The target was a NUDIX domain-containing protein from Amycolatopsis.

Target sequence: MPDEWFVAADGRRRWGRYGAAGILAATRPPRRVLLVRRAGWVHGGRGQWSIPGGALLAGETAIEAAAREFAEEMGSLPAWHPLDRYVDDVVPGEWSYTTILAECADQPDYSATLSDEHDEHVWAPVDEARRMDLFAPFARVLPRLLATLDVRSGR

Starting minibinder sequence: MKKELTEEQQAAQLRFIVNELERFLKRGGNSLAALRKTIAMIRRKVGRYFDPDYTAEEDDQWP

A model of the two together, with the target as the first chain:
């Protein structure tokens, strides 16, 4: 089954019938989060910061898709473990974006392996991440994601 | 509207397209269905340059 555009109930077309997923990778406290800047030639959110991710294939779980997309876009999957997840139920019952919150032991440098879909990456302190030029859907969910990371810091 | 790409951005876009076709070939891709899927993924990524149905509303959707 090909991944294709479909028209959701909100009248907007969406890529990937099974939803999409990505990873917000964070260091141990004090938290830094991995952000990538979308290239100037991509579909949407050009030049804005977001996380690596993409559409689910048939039969994939969200974490499988997020890990696969991360490896493709960054070049490798770091040593990490999941802390939690957040589901942005964009079209209820029909299309969602799942963000996997992951803790990493280190901060790999992806400069040599970053896919051309992105033109920069950064491990940003969470306070700085809030102030960056964020891709709109990511900006909308980021406060919830950071609150979850804060809870998982042992509070 | 649409902003023109710099030469550097055009090169990056072309590298992406070539790399996706190479990945298709590496996976032993030789079926028409697999090729159609690869082209659809490429068109989705380059969006507004090759997609007649592209709208500005899509700029703020999850990719």
């Amino acid at each position: 089954m090909p991944d294709e555009w479909f028209v959701a109930a909100d009248g907007r077309r969406r890529w990937g019938r099974y939803g999409a997923a990505g990873i917000l990778a964070a260091t141990r406290p004090p938290r830094r989060v991995l952000l990538v800047r979308r290239a100037g030639w991509v579909h949407g959110g050009r030049g804005q910061w977001s996380i690596p991710g993409g559409a689910l294939l048939a039969g994939e779980t969200a974490i499988e898709a997020a890990a696969r997309e991360f490896a493709e876009e960054m070049g490798s999957l770091p040593a990490w473990h999941p802390l939690d997840r957040y589901v942005d139920d964009v079209v209820p019952g029909e299309w969602s974006y799942t963000t996997i919150l992951a803790e990493c032991a280190d901060q790999p440098d992806y400069s040599a392996t970053l896919s051309d879909e992105h033109d920069e990456h950064v491990w940003a302190p969470v306070d700085e991440a809030r102030r960056m030029d964020l891709f709109a859907p990511f900006a909308r969910v980021l406060p919830r994601l950071l609150a979850t990371l804060d809870v998982r810091s042992g509070r | 509207m649409k902003k023109e790409l710099t030469e550097e951005q055009q090169a990056a876009q072309l590298r992406f397209i070539v790399n996706e076709l190479e990945r298709f070939l590496k996976r032993g891709g030789n079926s028409l269905a697999a090729l159609r899927k690869t082209i659809a993924m490429i068109r989705r990524k380059v969006g507004r340059y090759f997609d007649p149905d592209y709208t500005a509303e899509e700029d703020d959707q999850w990719p």

All structures and binding outcomes described here were predicted by computation, and none was measured in an experiment.

## Mutant 1: Pro63→Val

Pro63, the binder's last residue, rested against the target's Arg38 and Phe135. The predicted consequence of Pro63→Val for complex formation was no appreciable difference, and the starting design was retained.

Val63 lay against the target's Trp5 instead. The binder's Trp62 gained a backbone hydrogen bond to the target's Arg14 and contact with Phe135, but left Val141, while the binder's Gln61 lost its bond to the target's Arg13 backbone. These gains and losses apparently cancelled.

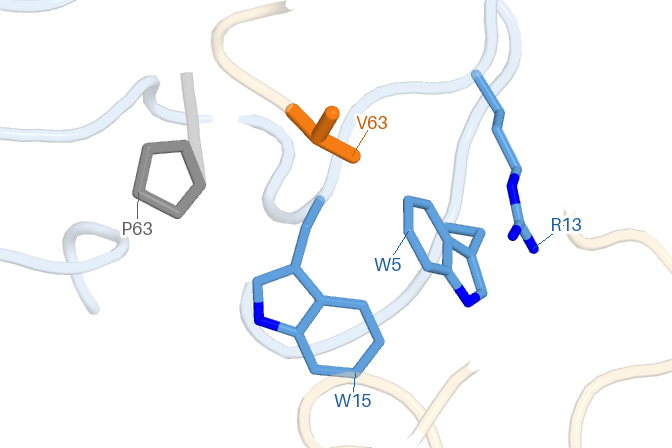
Pro63→Val near the target's Trp5, Arg13 and Trp15, with the old binder laid onto the new pose, the old side chain gray, the new one orange and target residues blue. Only one of the repeated predictions is pictured each time, with dashes for its possible hydrogen bonds; the text goes by what most predictions agree on, which may be fewer bonds.

## Mutant 2: Phe16→Tyr/Ala40→Leu

Phe16, in the binder's first helix, contacted the target's Trp41 and Glu117, while Ala40, in the second helix, only grazed Asp3 and Trp15. With Phe16→Tyr/Ala40→Leu introduced, the predicted verdict for binding was essentially no change, and the pair was set aside.

Tyr16 kept the partners of phenylalanine, as suited a similar ring. Leu40 reached the target's Glu4 and Trp15, and the binder's Lys45 gained contact with Trp41 and Val42. The added packing brought no evident benefit.

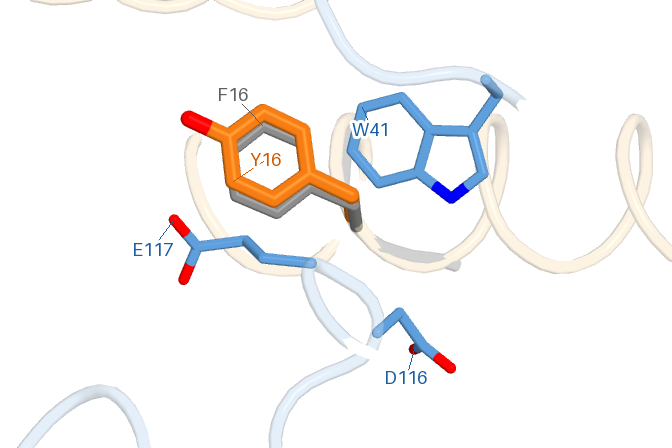
Phe16→Tyr beside the target's Trp41, Asp116 and Glu117.

## Mutant 3: Lys37→Arg

Lys37, in the binder's second helix, lay against the target's Asp3. Lys37→Arg was predicted to have little effect on binding and was not kept.

Arg37 found no lasting partner, which suggested that the lysine contact had contributed little. Elsewhere, the binder's Glu57 formed a salt bridge with the target's Arg12, and the binder's Tyr49 left the target's Trp41.

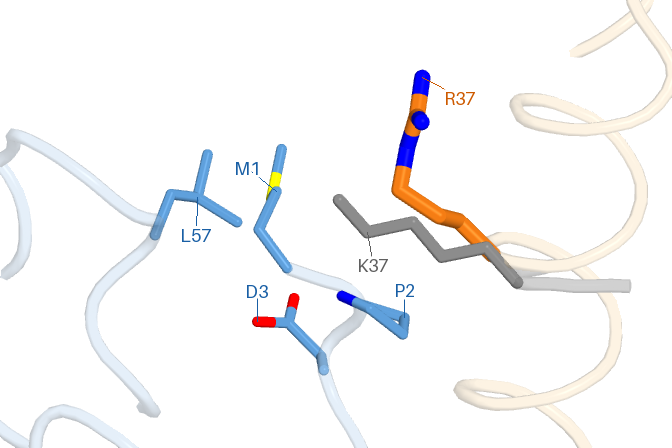
Lys37→Arg near the target's Met1, Pro2, Asp3 and Leu57.

## Mutant 4: Arg44→Glu

Arg44, also in the second helix, leaned on the target's Trp5 and Trp15. Assessed against the target, Arg44→Glu showed a loss in predicted affinity and was discarded.

The mutant could not be placed reliably, so its contacts were unknown. A long, positively charged side chain suits the face of a tryptophan ring, and a carboxylate was probably a poor substitute, particularly with the target's Glu69 nearby.

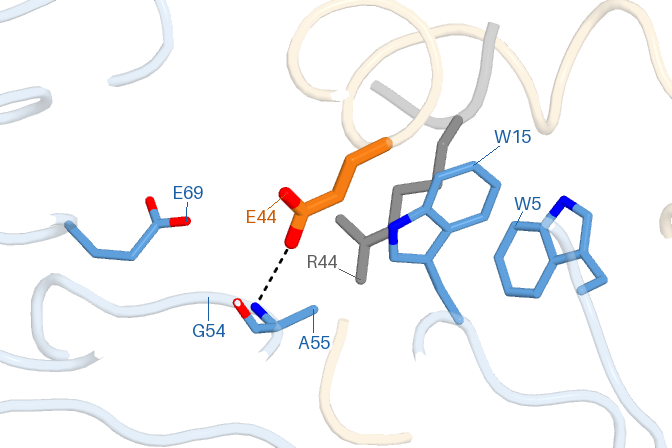
Arg44→Glu with the target's Trp5, Trp15 and Glu69.

## Mutant 5: Arg15→Tyr

Arg15, in the binder's first helix, lay against the target's Asp116 and formed a salt bridge with it. The Arg15→Tyr substitution reduced predicted affinity, and the starting design remained the best so far.

Tyr15 only brushed Asp116. The binder's Gln13 gained a hydrogen bond to the target's Trp41 backbone, but its Phe16, Arg48 and Asp59 lost contacts with Glu117, Arg46 and Gly45, respectively. Removing the charge pair probably loosened the fit in this pose.

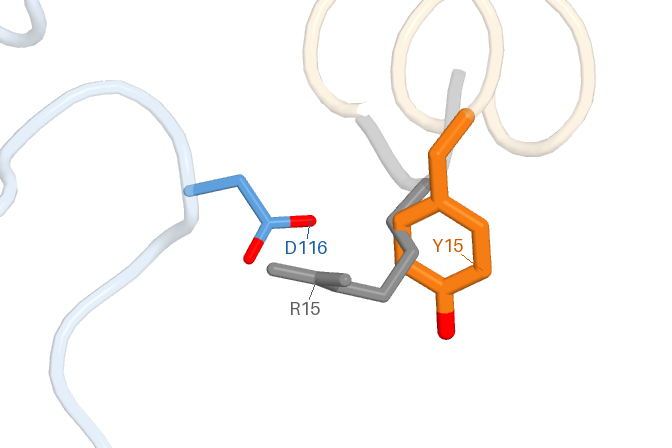
Arg15→Tyr opposite the target's Asp116.

## Mutant 6: Lys37→Arg/Asp53→Gly

This mutant paired Lys37→Arg, at the contact with the target's Asp3, with Asp53→Gly in the binder's tail, where the aspartate hardly reached the target's Arg13. Predicted affinity showed no real departure from the best design so far, and neither mutation was kept.

Arg37 skimmed the target's Pro2 and Glu4, Gly53 stayed marginal to Arg13, and the binder's Tyr49 again left Trp41. Both mutated positions appeared peripheral.

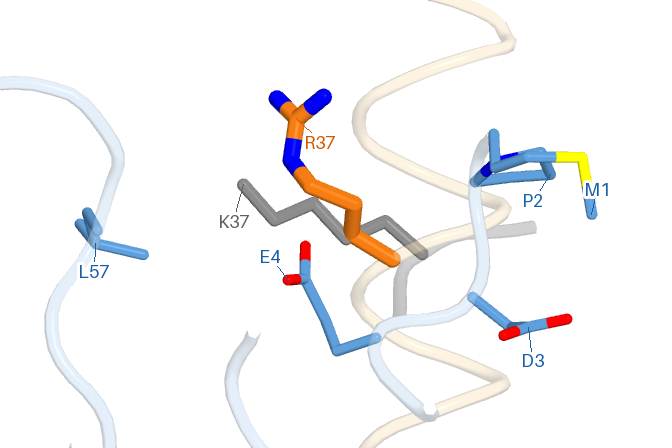
Lys37→Arg beside the target's Pro2, Asp3 and Glu4.

## Mutant 7: Pro63→Thr

The binder's terminal proline, lying on the target's Arg38 and Phe135, was replaced with threonine. For predicted complex formation, Pro63→Thr made almost no difference, and proline was retained.

Thr63 preserved both contacts and added a hydrogen bond to Arg38. At a chain end, such a bond may have gained little over the bonds to water that it replaced.

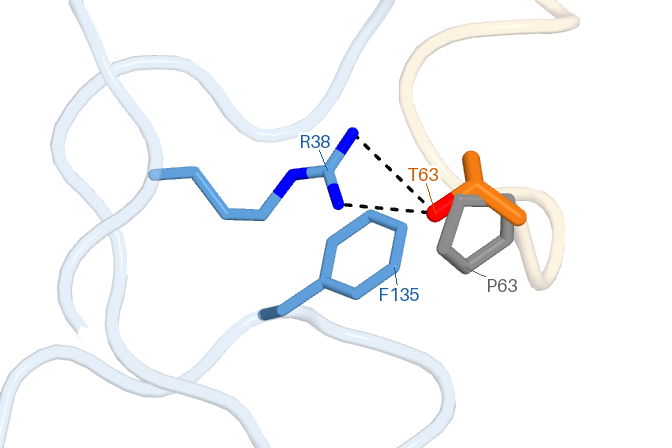
Pro63→Thr with the target's Arg38 and Phe135.

## Mutant 8: Tyr54→Ala

Tyr54, in the binder's tail, rested on the target's His43. When Tyr54→Ala was introduced, the predicted verdict for binding was improvement, and this mutant became the best design so far.

Ala54 still touched His43, but the binder shifted on the target. Its Ala12 reached the target's Trp41, and its Asn19 contacted and hydrogen-bonded to Asp116. In exchange, the binder's Leu5 and Gln13 left Trp41, and Arg15 no longer packed against Asp116. Removing the bulky ring probably allowed the helices to settle into a better position.

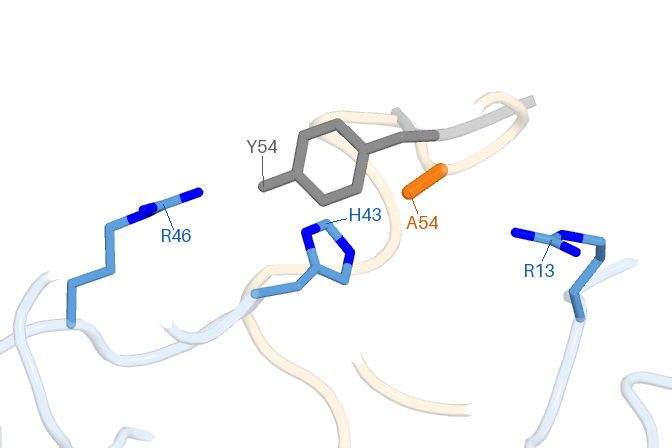
Tyr54→Ala among the target's Arg13, His43 and Arg46.

## Mutant 9: Gln61→Asp

Gln61, near the end of the binder's tail, hydrogen-bonded to the target's Arg12 and to the backbone of Arg13. Gln61→Asp was predicted to be unfavorable for binding and was dropped.

Asp61 formed a salt bridge with Arg12 but lost the backbone bond. The shorter side chain, unable to donate a hydrogen bond, may have fitted less well. The contacts did not fully explain the result, since mutant 1 had lost that bond without penalty.

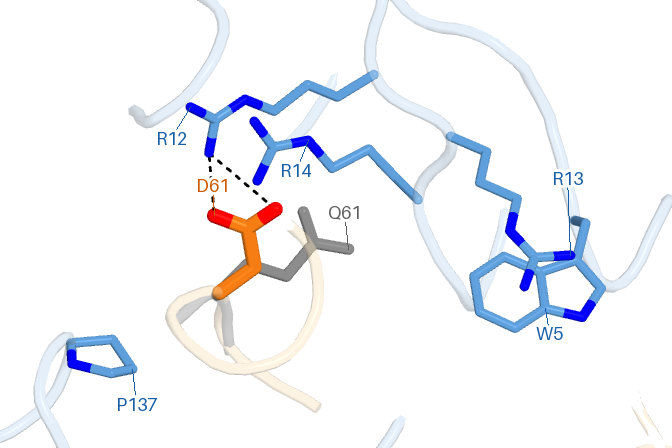
Gln61→Asp near the target's Arg12, Arg13 and Arg14.

## Mutant 10: Arg48→Phe/Asp53→Leu

In the shifted pose, Arg48 of the binder's second helix lay on the target's Trp5 and Trp15, close to the like charge of Arg38. The binder's Asp53 still only grazed Arg13. Against the target, Arg48→Phe/Asp53→Leu showed a large loss in predicted affinity and was rejected.

Phe48 contacted the target's Arg46 instead of the tryptophans, and Leu53 made a backbone hydrogen bond to Arg13. The binder moved again, regaining the contact of its Leu5 with Trp41 but losing those of Ala12 with Trp41 and Asn19 with Asp116. Undoing the arrangement reached in mutant 8 probably caused the loss, although neither mutation was tested alone.

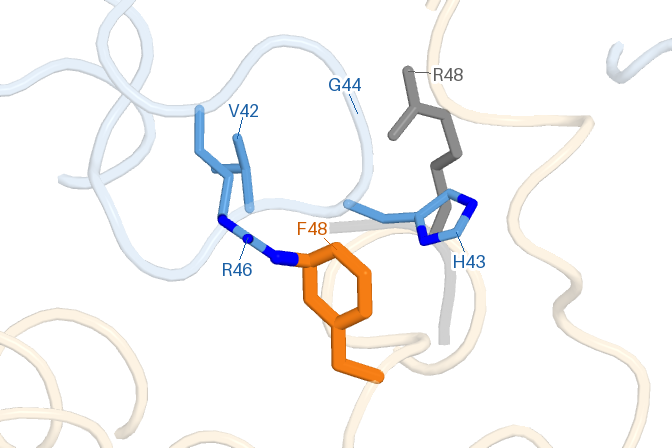
Arg48→Phe near the target's Val42, His43, Gly44 and Arg46, with the old binder laid onto the new pose.

## Mutant 11: Gly47→Ala

Gly47, in the binder's second helix, hydrogen-bonded through its backbone to the target's Trp5. The Gly47→Ala substitution was about neutral for predicted affinity and was not carried forward.

Ala47 kept the bond and also touched the target's Trp15. There was evidently room for a methyl group, but little to gain from it.

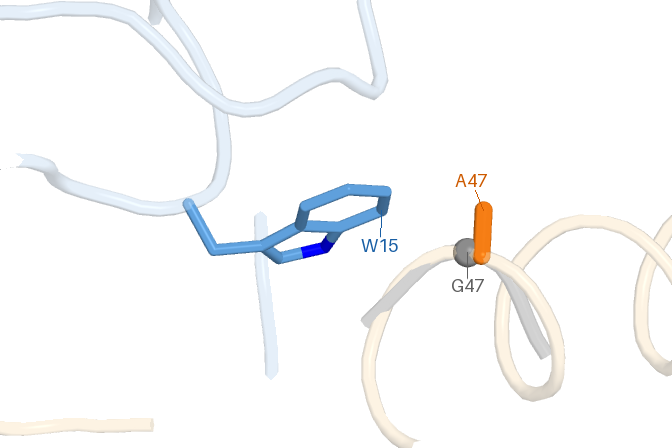
Gly47→Ala beside the target's Trp15.

## Mutant 12: Lys45→His

Lys45 extended from the binder's second helix to form salt bridges with the target's Glu69, Glu73 and Glu117. With Lys45→His, predicted affinity declined steeply from the best design so far, and lysine was retained.

No dependable pose emerged. Histidine is shorter than lysine and mostly uncharged at neutral pH, so it probably could neither reach nor compensate the clustered carboxylates.

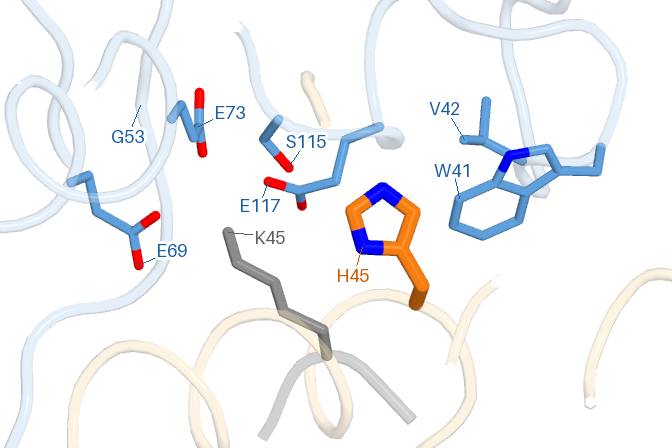
Lys45→His near the target's Glu69, Glu73 and Glu117, with the mutant laid onto the earlier design's pose.

## Mutant 13: Phe50→Met

Phe50, just beyond the binder's second helix, packed against the target's Trp41. The predicted consequence of Phe50→Met for complex formation was a loss, and the mutation was discarded.

Met50 still touched Trp41. The binder's Arg44 gained contact with the target's Asp3, and its Tyr49 gained a backbone hydrogen bond with His43, while its Glu58 stopped packing on His43. A flexible thioether may have complemented the tryptophan less well than a rigid aromatic ring.

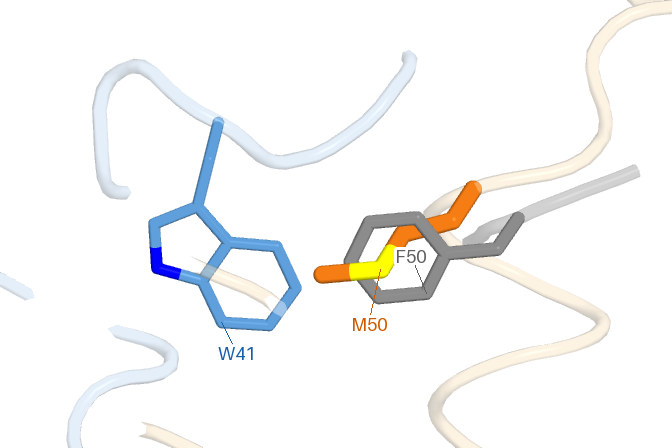
Phe50→Met against the target's Trp41.

## Mutant 14: Arg23→Tyr

Arg23, in the binder's first helix, hydrogen-bonded to the backbone of the target's Glu72 and Thr113 and lay against Ser115. Once Arg23→Tyr was introduced, the predicted verdict for binding was impairment, so arginine stayed.

Tyr23 bonded to the backbone of Gly75 and Thr113 and rested on Thr113, giving up Glu72 and Ser115. The binder's Arg44 reached the target's Asp3, while its Phe16 left Glu117. A charged guanidinium group probably satisfied the backbone carbonyls here better than a hydroxyl could.

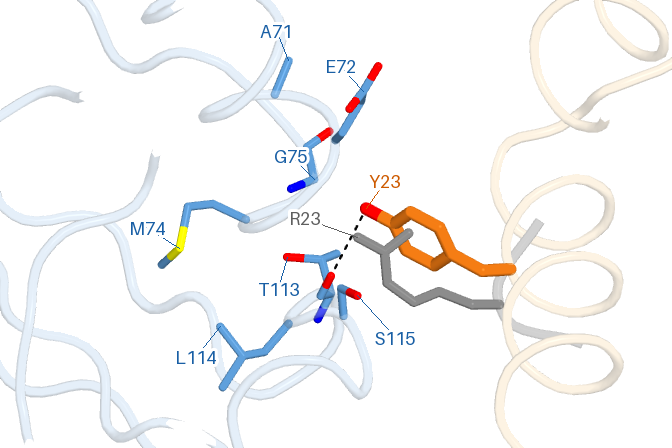
Arg23→Tyr among the target's Glu72, Gly75, Thr113 and Ser115.

## Mutant 15: Met41→His/Tyr49→His

Both positions lay in the binder's second helix. Met41 touched the target's Glu72, while Tyr49 contacted Trp41, Val42 and Glu117 and hydrogen-bonded to the last of these. Met41→His/Tyr49→His was predicted to be favorable for binding and became the best design so far, with Ala54 retained.

Each histidine preserved its predecessor's contacts and added a hydrogen bond, His41 to the target's Glu72 and His49 to the backbone of the target's His43. The binder's Arg48 also bonded to that backbone, while its Phe16 left Glu117. Imidazole rings probably suited these polar sites by combining packing with hydrogen bonding, but the contributions of the two mutations could not be separated.

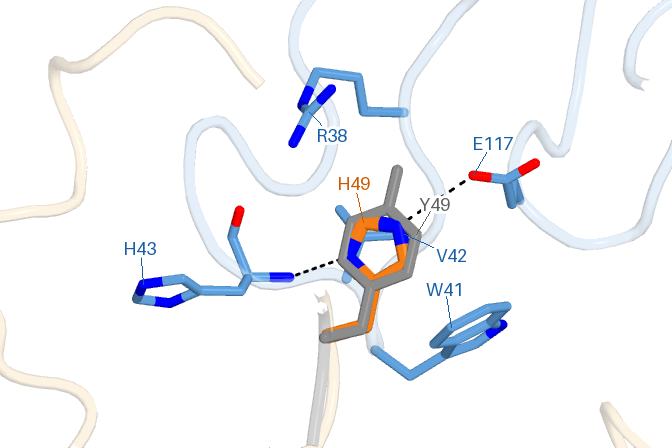
Tyr49→His with the target's Trp41, Val42, His43 and Glu117.

## Mutant 16: Pro63→Val

Pro63→Val was now made in the binder carrying His41, His49 and Ala54, where the proline touched only the target's Phe135. Assessed against the target, this mutant showed a gain in predicted affinity and became the best design so far.

Val63 lay on the target's Trp5 and formed a backbone hydrogen bond with Trp15. The binder's Trp62 gained a backbone bond to Arg14 and contact with Val90, and its Asp60 gained a backbone bond to Arg140. The binder's Glu57 and Asp60 lost interactions with Arg12, and Glu58 stopped packing on Arg13.

Valine has the backbone NH that proline lacks, which may have helped the tail pair with the target's strand. That alone seemed insufficient, because valine and threonine had both been neutral in the starting design, where neither bonded to Trp15. The benefit apparently depended on the intervening mutations.

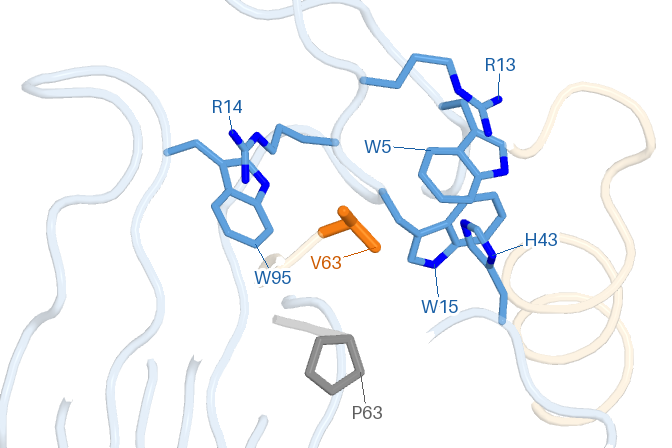
Pro63→Val near the target's Trp5, Arg14 and Trp15, with the old binder laid onto the new pose.

## Mutant 17: Asn19→Ala/Arg27→Leu

In the binder's first helix, Asn19 contacted and hydrogen-bonded to the target's Asp116, while Arg27 lay against Gly75 and bonded to its backbone. The Asn19→Ala/Arg27→Leu substitutions were together about neutral for predicted affinity and were not kept.

Both hydrogen bonds disappeared, although Ala19 still touched Asp116 and Leu27 reached Thr113. The binder's Phe16 gained contact with Asp116 and its Glu20 bonded to that residue's backbone, while its Ala12 left Trp41. The new contacts may have offset the losses.

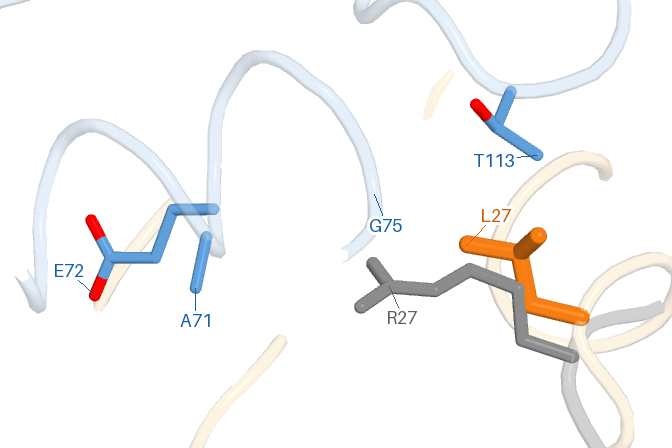
Arg27→Leu near the target's Glu72, Gly75 and Thr113.

## What the predictions favored

The best design overall was mutant 16, which carried Met41→His/Tyr49→His/Tyr54→Ala/Pro63→Val. It had a confidently modelled interface and was predicted to bind far better than the starting design.

Final minibinder sequence: MKKELTEEQQAAQLRFIVNELERFLKRGGNSLAALRKTIAHIRRKVGRHFDPDATAEEDDQWV

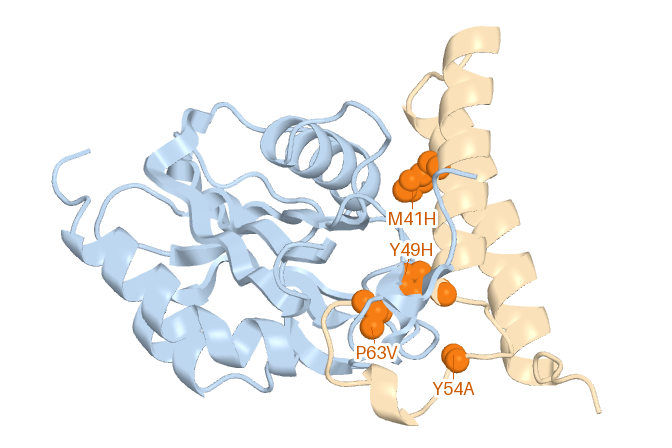
The whole final complex, with the target pale blue, the binder pale orange and the side chains that differ from the start shown as orange spheres.

The predictions favored long, positively charged side chains at the core of the interface. The binder's Lys45 met the target's Glu69, Glu73 and Glu117, and its Arg23 bonded to the backbone of Glu72 and Thr113. Its Arg48 lay on Trp5 and Trp15, although the evidence for that position came only from a double mutant. Arginine was also preferred to glutamate at binder position 44, as tested in the starting pose.

The target's Trp41 was surrounded by the binder's Ala12, Phe16, His49 and Phe50, with an aromatic ring preferred to methionine at position 50. Histidines at binder positions 41 and 49 were favored as a pair, offering hydrogen bonds to the target's Glu72, Glu117 and His43 backbone.

In the binder's tail, the predictions favored a small residue at position 54, glutamine over aspartate at 61 and, with the other retained mutations present, valine at 63. Trp62, which was never mutated, lay among the target's Val90, Trp95, Tyr97, Phe135, Pro137 and Phe138 and hydrogen-bonded to Asp88.

The changes to avoid were removing or reversing the binder's positive charge at positions 23, 44 and 45, or at 15 in the starting pose, and introducing the hydrophobic pair at 48 and 53. Extra contacts at binder positions 40 and 47 brought no evident gain, and the predicted improvements each involved a better-seated pose or new hydrogen bonds to the target's backbone.